# Changing a minibinder against a Paenibacillus FtsK gamma domain-containing protein

The target was an FtsK gamma domain-containing protein from Paenibacillus.

Target sequence: MNEITQEYIDDSIKKANGIYDEIVGKAKSNGVIYVEWVMRTFSVNWYGASYVIERMEDEGLCGSWQKEGYRKMF

Starting binder sequence: DEFEEVAVRKATKDGKEYEILLDELDGVINALVFDKERKEYRPVAVYNESSMSPEEIEEAFREVAEKEGLELV

Folding the sequences together gives this model.
């Protein structure tokens, strides 16, 4: 078991941010977004997926986390 | 570059159901805990390995469970 380094997190975020517009476009078509869907659909890890979802919320593109396990796309 | 599930193990804590996931991407295995009630993931650790033997998988499950206070099913 290895310590999760900041370099690993930063690299993960860079990969996901590099395809941000693609993620947004497909999420809008899907109507909802959640971490596992981003990870599996775009081959990014939890750090990348979590970051871009938070970025979308900050930009007003999706709502808050719902107890049903997703966020609504606007 | 395709995301690959290495192994999944059921776990519990205080009567709540969890899953420990070992997922490989880009030559690194990520250990995550999934809270089934909240439908939320949290990261726990990484393993700088692209694959694991059955013995390594079992050890990883024990390490994650101990760190997170989970009981393996």
């Amino acid at each position: 078991m290895n310590e999760i380094t900041q370099e690993y997190i930063d690299d993960s975020i860079k990969k996901a941010n590099g395809i941000y517009d693609e993620i947004v476009g497909k999420a809008k078509s899907n109507g909802v977004i959640y971490v596992e869907w981003v990870m599996r659909t775009f081959s990014v890890n939890w750090y990348g997926a979590s970051y871009v979802i938070e970025r979308m919320e900050d930009e007003g593109l999706c709502g808050s986390w719902q107890k049903e396990g997703y966020r609504k796309m606007f | 570059d395709e995301f690959e599930e290495v192994a999944v193990r059921k776990a519990t804590k205080d009567g709540k159901e969890y899953e420990i996931l070992l997922d490989e991407l880009d030559g690194v295995i990520n250990a995550l805990v999934f809270d089934k009630e909240r439908k939320e993931y949290r990261p726990v650790a990484v393993y700088n390995e692209s694959s694991m033997s059955p013995e390594e998988i079992e050890e990883a499950f024990r390490e994650v469970a101990e760190k997170e206070g989970l009981e393996l099913v």

All structures and outcomes described here were predicted by computation, and none was measured in an experiment.

## Trial 1: L32F and V46I

Binder Leu32, on strand 3, rested against target Trp46. Binder Val46, on strand 4, paired its backbone with that of target Asn2 and packed against Asn2 and Tyr8. With L32F and V46I, the modelled interface deteriorated, and the starting sequence remained the working design.

Phe32 additionally reached target Met39 and Ile46 kept the valine's contacts, but binder Lys39 lost touch with target Gly69. The extra bulk may have shifted the fit, although neither change was tested alone.

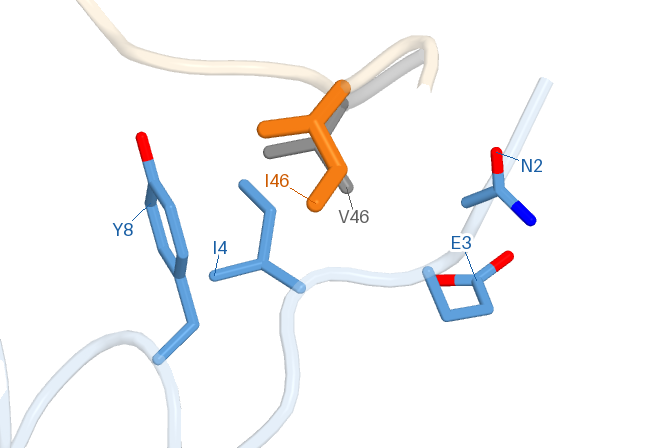
V46I beside target Asn2, Glu3, Ile4 and Tyr8, with the old side chain gray, the new one orange and target residues blue. Dashes in these pictures mark polar contacts in a single prediction; the text counts only contacts that most of the models share.

## Trial 2: E17A, N30H and K67A

Binder Asn30, on strand 3, hydrogen-bonded to target Tyr8, and Lys67, in the binder's helix, lay against target Met1. Binder Glu17 had no steady partner. The predicted effect of E17A, N30H and K67A was strongly negative.

The variant could not be placed reliably on the target. A histidine ring may fit poorly where the smaller amide met Tyr8, but the alanines could also have contributed.

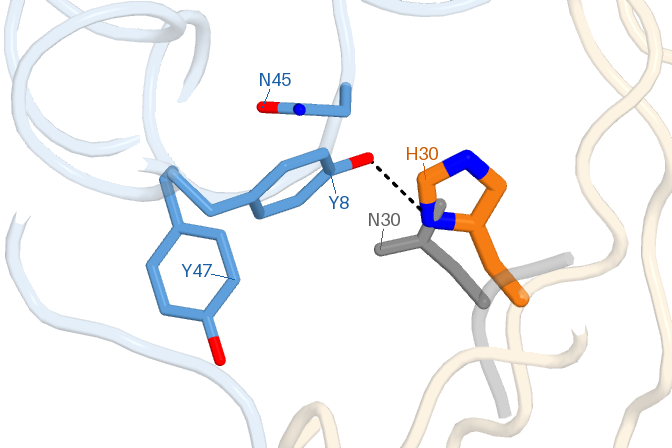
N30H with target Tyr8, Asn45 and Tyr47.

## Trial 3: D23E, L25V and N30Q

On binder strand 2, Asp23 formed a salt bridge with target Arg40, and Leu25 covered target Ser43, Val44 and Asn45. D23E and L25V were combined with N30Q, which lengthened the partner of target Tyr8. Together they were predicted to diminish binding.

Glu23 lost the bridge and sat near the like charge of target Glu36. Gln30 left Tyr8 for target Asn45 and the backbone of Trp46, while Val25 kept the leucine's contacts. Binder Val28 and Glu40 also stopped packing against target Tyr8 and Trp65, respectively. An extra methylene probably carried each polar group past its partner.

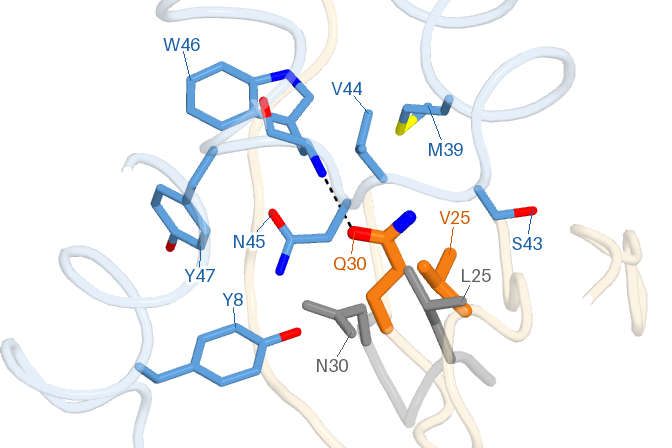
L25V and N30Q among target Tyr8, Met39, Ser43, Val44, Asn45, Trp46 and Tyr47.

## Trial 4: N30V, Y41N and N48H

These changes all replaced hydrogen-bonding residues. Binder Asn30 bonded to target Tyr8, binder Tyr41 to target Glu36, and binder Asn48, through its backbone, to target Asn2. The modelled interface deteriorated sharply.

No dependable bound arrangement emerged. Valine's side chain cannot hydrogen-bond and asparagine lacks tyrosine's reach, so several polar links may have failed together.

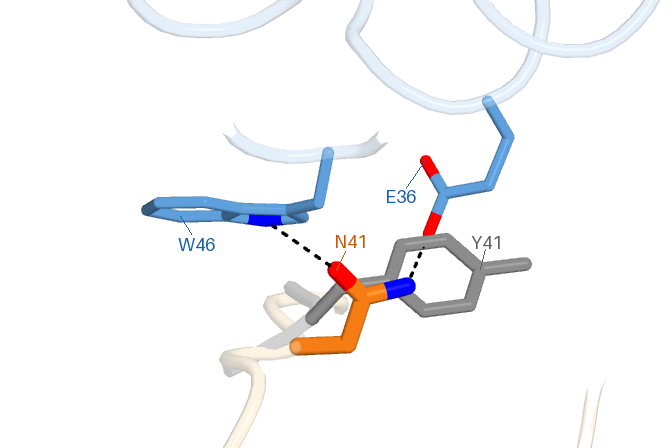
Y41N beside target Glu36 and Trp46.

## Trial 5: K10L, N30Q and K39R

Binder Lys10 had no steady contact, Asn30 bonded to target Tyr8, and Lys39, on binder strand 4, touched target Gly69. Changing them to leucine, glutamine and arginine had a negative predicted effect.

Arg39 packed against target Glu68 and Gly69 and bonded to the Glu68 backbone, but Gln30 merely brushed Tyr8 and its surroundings. Losing the Tyr8 bond, as in trial 3, plausibly outweighed anything the arginine added.

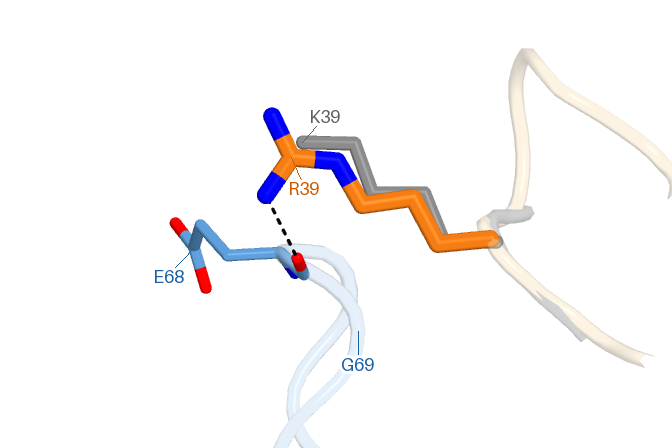
K39R next to target Glu68 and Gly69.

## Trial 6: D23E and P43V

D23E lengthened the binder's partner for target Arg40, and P43V replaced a strand 4 proline nestled against target Trp46 and Tyr47. The pair was predicted to diminish binding greatly.

The binder's placement became uncertain. Proline restrains the backbone and stacks well on aromatic rings, and valine may have supplied neither property, though Glu23 had also appeared in an earlier setback.

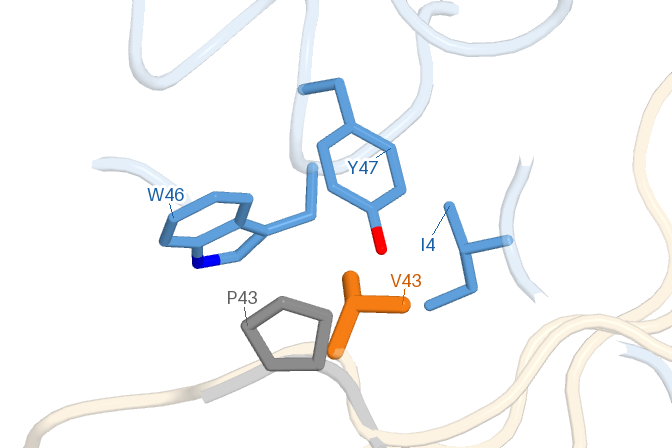
P43V, overlaid on the working design's pose, with target Ile4, Trp46 and Tyr47.

## Trial 7: L21W, N30T and E63L

Binder Leu21 grazed target Arg40, binder Asn30 bonded to target Tyr8, and Glu63, in the binder's helix, packed against target Met1. With tryptophan, threonine and leucine in their places, the modelled interface deteriorated severely.

There was no trustworthy complex from which to read contacts. Crowding near Arg40 by the large tryptophan was one possible cause among several.

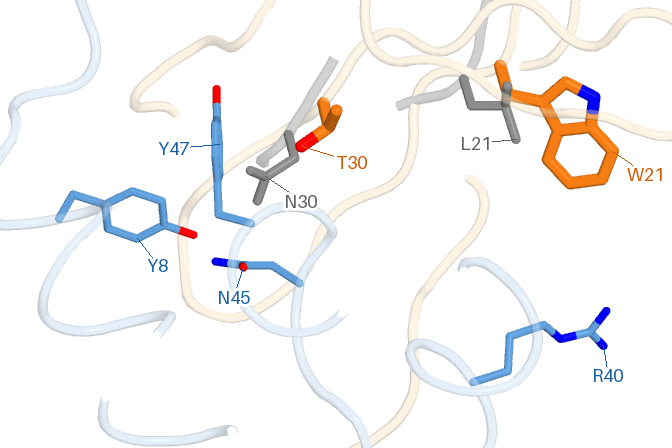
N30T and L21W with target Tyr8, Arg40, Asn45 and Tyr47.

## Trial 8: P43L and V46S

Both changes fell on binder strand 4, where Pro43 met target Trp46 and Tyr47, and Val46 met target Asn2 and Tyr8. Their predicted effect was strongly negative.

As in the previous trial that replaced Pro43, no reliable pose was found. Leucine may have fitted the aromatic pair poorly, while serine offers less nonpolar surface than valine and favors a strand less.

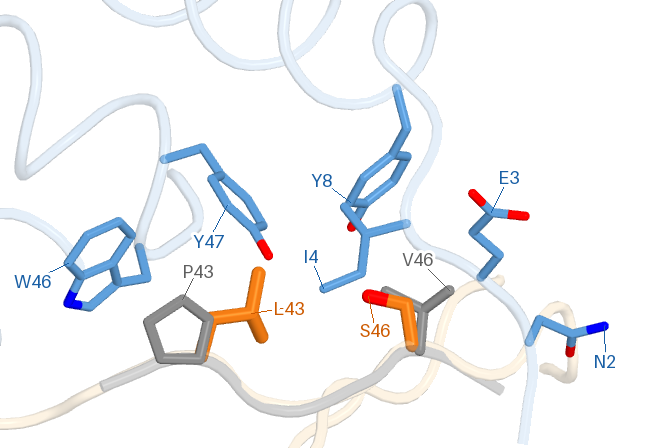
V46S and P43L, overlaid on the working design's pose, with target Asn2, Glu3, Ile4, Tyr8, Trp46 and Tyr47.

## Trial 9: D26G, V46Y and N48L

Asp26, in a binder loop, formed a salt bridge with target Lys15, while binder Val46 and Asn48 held target Asn2 through their backbones. D26G, V46Y and N48L were predicted to diminish binding.

The binder settled in a different pose without those links. Tyr46 lay against target Met1 and Glu3, Leu48 also met Met1, and Gly26 scarcely reached it. Removing the charge and putting a large ring in valine's place may have disfavored the original arrangement.

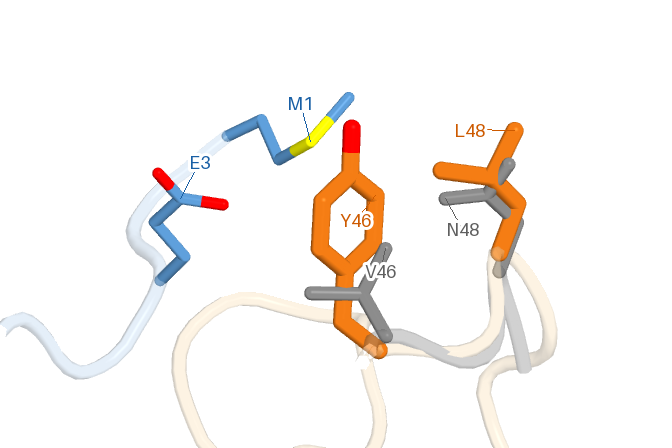
V46Y and N48L near target Met1 and Glu3, with the earlier binder overlaid on the variant's pose.

## Trial 10: A45G and V46I

On binder strand 4, Ala45 touched target Met1, and Val46 sat against target Asn2 and Tyr8. With A45G and V46I, the modelled interface improved, and this variant became the working design.

Ile46 preserved the backbone pairing and packing, while Gly45 made only glancing contacts. Target Met1 left binder Lys67 but gained packing from binder Val44 and Val64, plus a hydrogen bond from binder Glu63 to its backbone. Removing the alanine methyl may have let Met1 settle between strand and helix. V46I had fared differently alongside L32F, so its own share remained unclear.

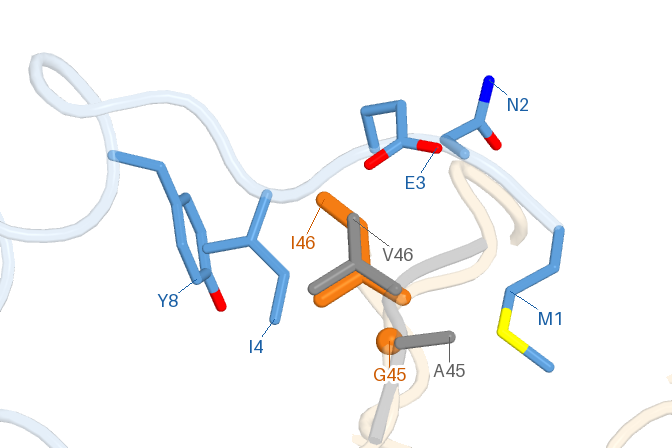
V46I and A45G beside target Met1, Asn2, Glu3, Ile4 and Tyr8.

## Trial 11: E2M, V44F and N48E

Binder Glu2 only skimmed target Ser43, binder Val44 packed against target Met1, and binder Asn48 hydrogen-bonded to target Asn2. The predicted effect of E2M, V44F and N48E was negative.

The new methionine still only skimmed Ser43, and Glu48 touched Asn2 without bonding. Phe44 reached Met1, which lost its hydrogen bond with binder Glu63 and its packing with binder Val64. The larger ring may have nudged Met1 away from the helix.

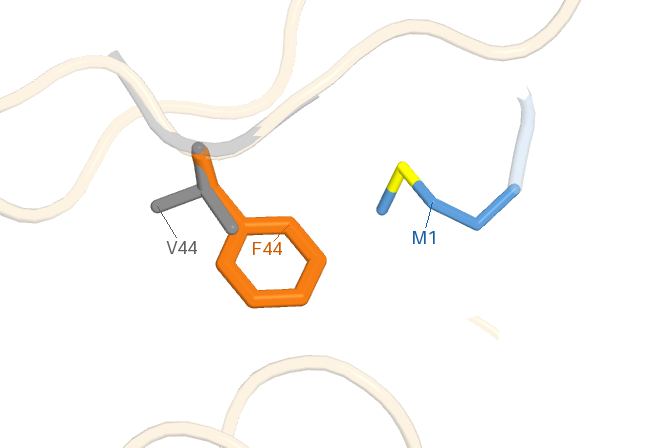
V44F next to target Met1.

## Trial 12: F3L, N30D and K39R

In the working design, binder loop residue Phe3 lay on target Met39 and Val44. Binder Asn30 bonded to target Tyr8, and binder Lys39 touched target Glu68 and Gly69. F3L, N30D and K39R were predicted to boost binding, and all were carried forward.

Leu3 packed against target Met39, Arg40 and Ser43, with a backbone hydrogen bond to Ser43. Asp30 kept the Tyr8 bond and added packing, and Arg39 bonded to the Glu68 backbone. Binder Tyr41 also gained target Trp46, while target Met1 exchanged binder Val64 for Lys67. Aspartate probably fitted because it retains asparagine's length and shape, but no single change could be credited.

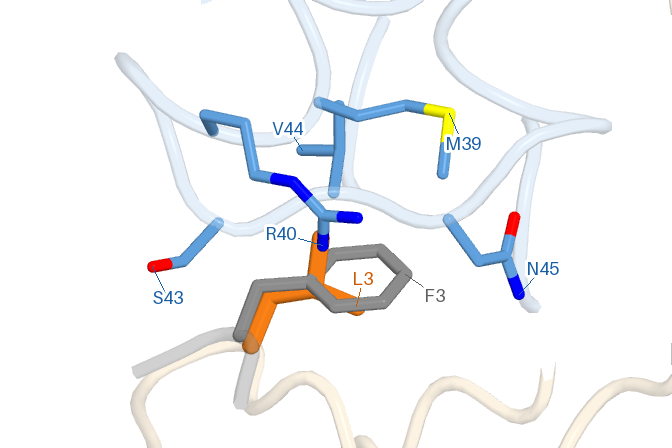
F3L among target Met39, Arg40, Ser43, Val44 and Asn45.

## Trial 13: L32F, E49K and K67A

Binder Leu32 and Lys67 touched target Trp46 and Met1, respectively, while binder Glu49 had no steady partner. L32F, E49K and K67A left predicted binding about the same and were not kept.

Phe32 stayed on Trp46, and Ala67 hardly reached Met1. Binder Leu3 lost its hold on target Ser43, and binder Asp23 its bridge to target Arg40. The contacts did not explain why these losses cost so little.

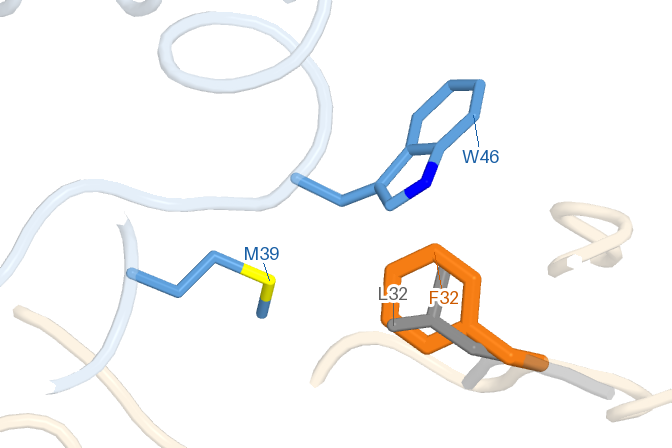
L32F beside target Met39 and Trp46.

## Trial 14: L3F, V8T and I46V

L3F and I46V restored starting residues where binder Leu3 met target Met39, Arg40 and Ser43, and binder Ile46 met target Asn2 and Tyr8. V8T altered a binder strand 1 residue with no steady contact. The modelled interface deteriorated.

Phe3 made no lasting contact, Thr8 stayed out of the interface, and Val46 kept the isoleucine's partners. The loss at binder position 3 was the likeliest cause, though it was not isolated.

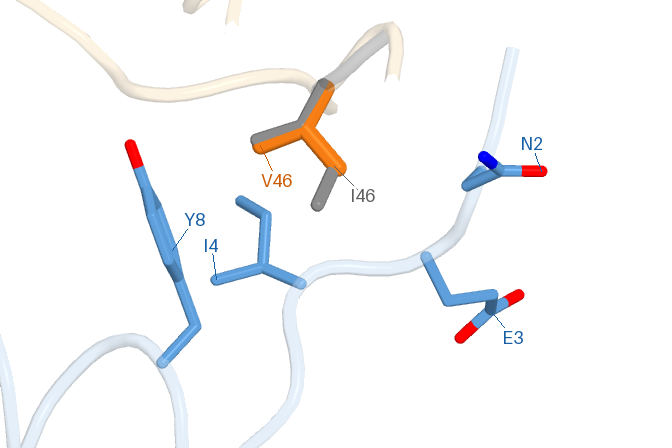
I46V with target Asn2, Glu3, Ile4 and Tyr8.

## Trial 15: E17A and G27D

Neither Glu17, on binder strand 2, nor Gly27, in the following loop, steadily touched the target. The predicted effect of E17A and G27D was strongly negative.

Their replacements made no steady contact either. Binder Arg39 traded packing on target Gly69 for a bond to the backbone of target Lys67, and binder Val64 regained target Met1. These shifts did not explain the drop. The loop may need glycine's backbone freedom, but E17A was also present in the large decline of trial 2.

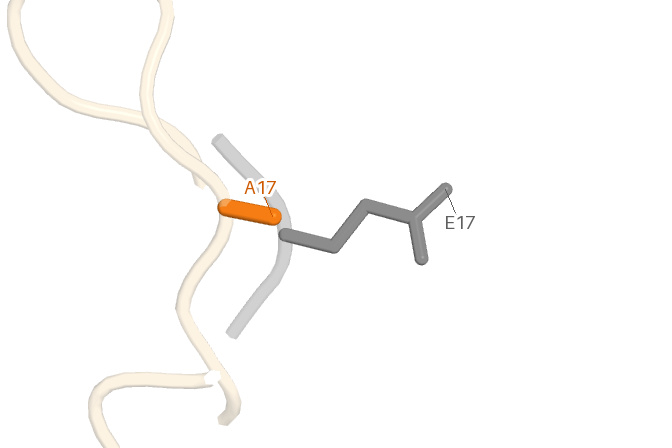
E17A on the binder, with no target residue near enough to be drawn.

## Trial 16: D23E, D30T and K67A

Binder Asp23 paired with target Arg40, binder Asp30 bonded to and packed against target Tyr8, and binder Lys67 touched target Met1. D23E, D30T and K67A were predicted to diminish binding greatly.

Glu23 lost the salt bridge and only grazed target Met39. Thr30 kept the hydrogen bond but not the packing, and Met1 lost packing from binder positions 63 and 67. Since trial 13 had tolerated K67A, replacing the aspartates seemed the likelier cause.

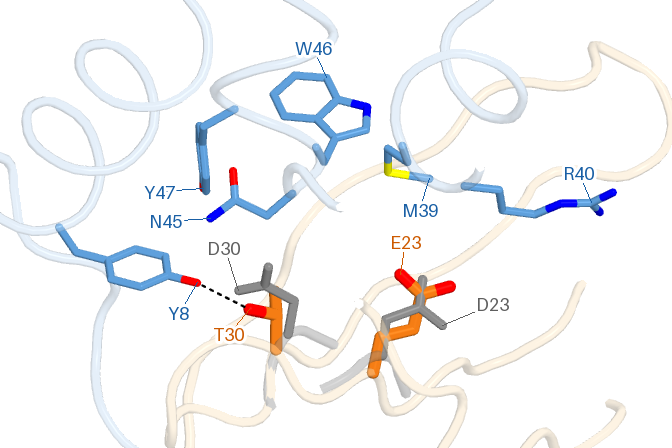
D30T and D23E among target Tyr8, Met39, Arg40, Asn45, Trp46 and Tyr47.

## Trial 17: L32F and E49K

L32F enlarged the binder residue resting on target Trp46, and E49K reversed a loop charge that had no steady partner. The predicted effect was roughly neutral, and the working design stood.

Phe32 kept the Trp46 contact, while binder Leu3 let go of target Arg40 and Ser43. Trial 13 had differed only by K67A and ended similarly, suggesting that binder Lys67 contributed little.

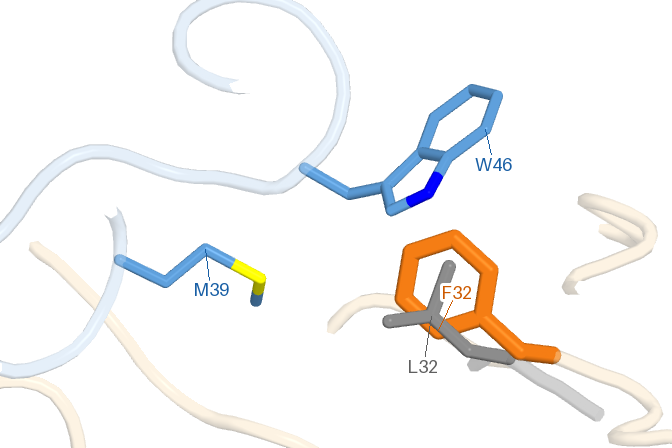
L32F with target Met39 and Trp46.

## Trial 18: R9Q and D14N

Binder Arg9, on strand 1, and Asp14, in a loop, had no steady target contacts. After R9Q and D14N, the modelled interface was essentially unchanged, and neither change was kept.

The new amides did not engage the target either. Removing opposite charges away from the interface preserved the net charge and probably disturbed little.

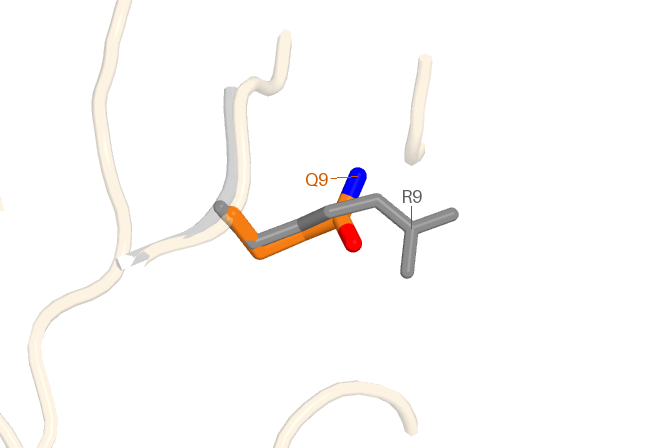
R9Q on the binder, with no target residue within drawing range.

## Trial 19: D23Q, D30T and N48T

Binder Asp23 bridged to target Arg40, binder Asp30 engaged target Tyr8, and binder Asn48 by now only brushed target Asn2. D23Q, D30T and N48T were predicted to diminish binding.

Neutral Gln23 could not form the bridge, Thr30 again bonded to Tyr8 without packing, and Thr48 remained marginal. Binder Leu3 and Arg39 also lost packing against target Arg40 and Glu68, respectively. As in trial 16, the short acids seemed better suited, although their contributions could not be separated.

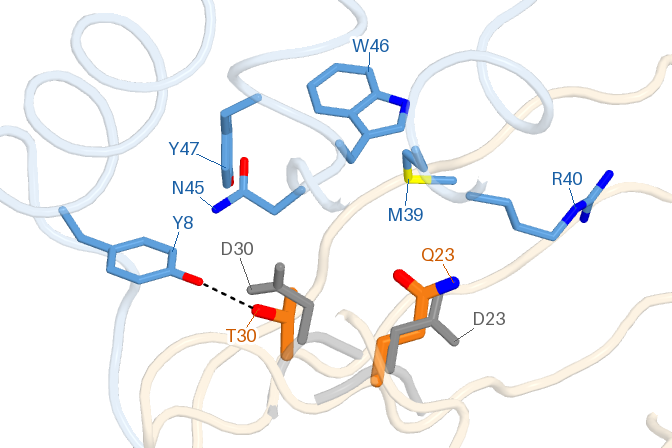
D30T and D23Q among target Tyr8, Met39, Arg40, Asn45, Trp46 and Tyr47.

## The design with F3L, N30D, K39R, A45G and V46I

The best design came from trial 12 and included the changes of trial 10. Its interface was modelled with confidence, and it was predicted to bind far better than the start.

Final binder sequence: DELEEVAVRKATKDGKEYEILLDELDGVIDALVFDKERREYRPVGIYNESSMSPEEIEEAFREVAEKEGLELV

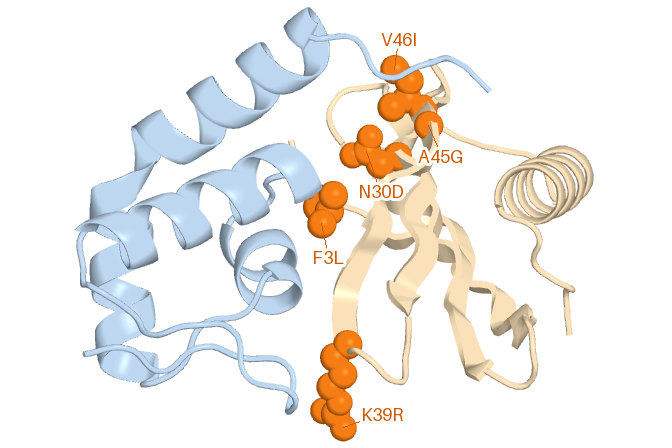
The whole final complex, with the target pale blue, the binder pale orange and side chains that differ from the start as orange spheres.

## What this target wants from a binder

The predictions favored a binder whose strand 4 lay closely along the target's N-terminal residues. Binder Ile46 supplied a branched, nonpolar side chain against target Asn2 and Tyr8 while pairing its backbone with Asn2. Beside the small Gly45, binder Val44, Tyr47 and Glu63 gathered around target Met1. Binder Pro43 and Leu32 covered target Trp46, with phenylalanine tolerated at position 32, and binder Tyr41 combined aromatic packing with a hydrogen bond to target Glu36.

Around this core, the predictions favored short acids: binder Asp30 at target Tyr8, Asp23 at target Arg40 and Asp26 at target Lys15. At the edges, the preferred design placed leucine at position 3 against target Met39, Arg40 and Ser43, and arginine at position 39 against the backbone of target Glu68.

The predictions disfavored variants that lengthened binder residue 23, put a larger or beta-branched side chain at 30, introduced aromatic rings at 44 or 46, or replaced Tyr41 or Pro43. Changing binder Glu17 and Gly27 together was also costly, although neither steadily touched the target. Because every trial combined changes, these preferences were inferences from combinations, firmest where the same pattern recurred.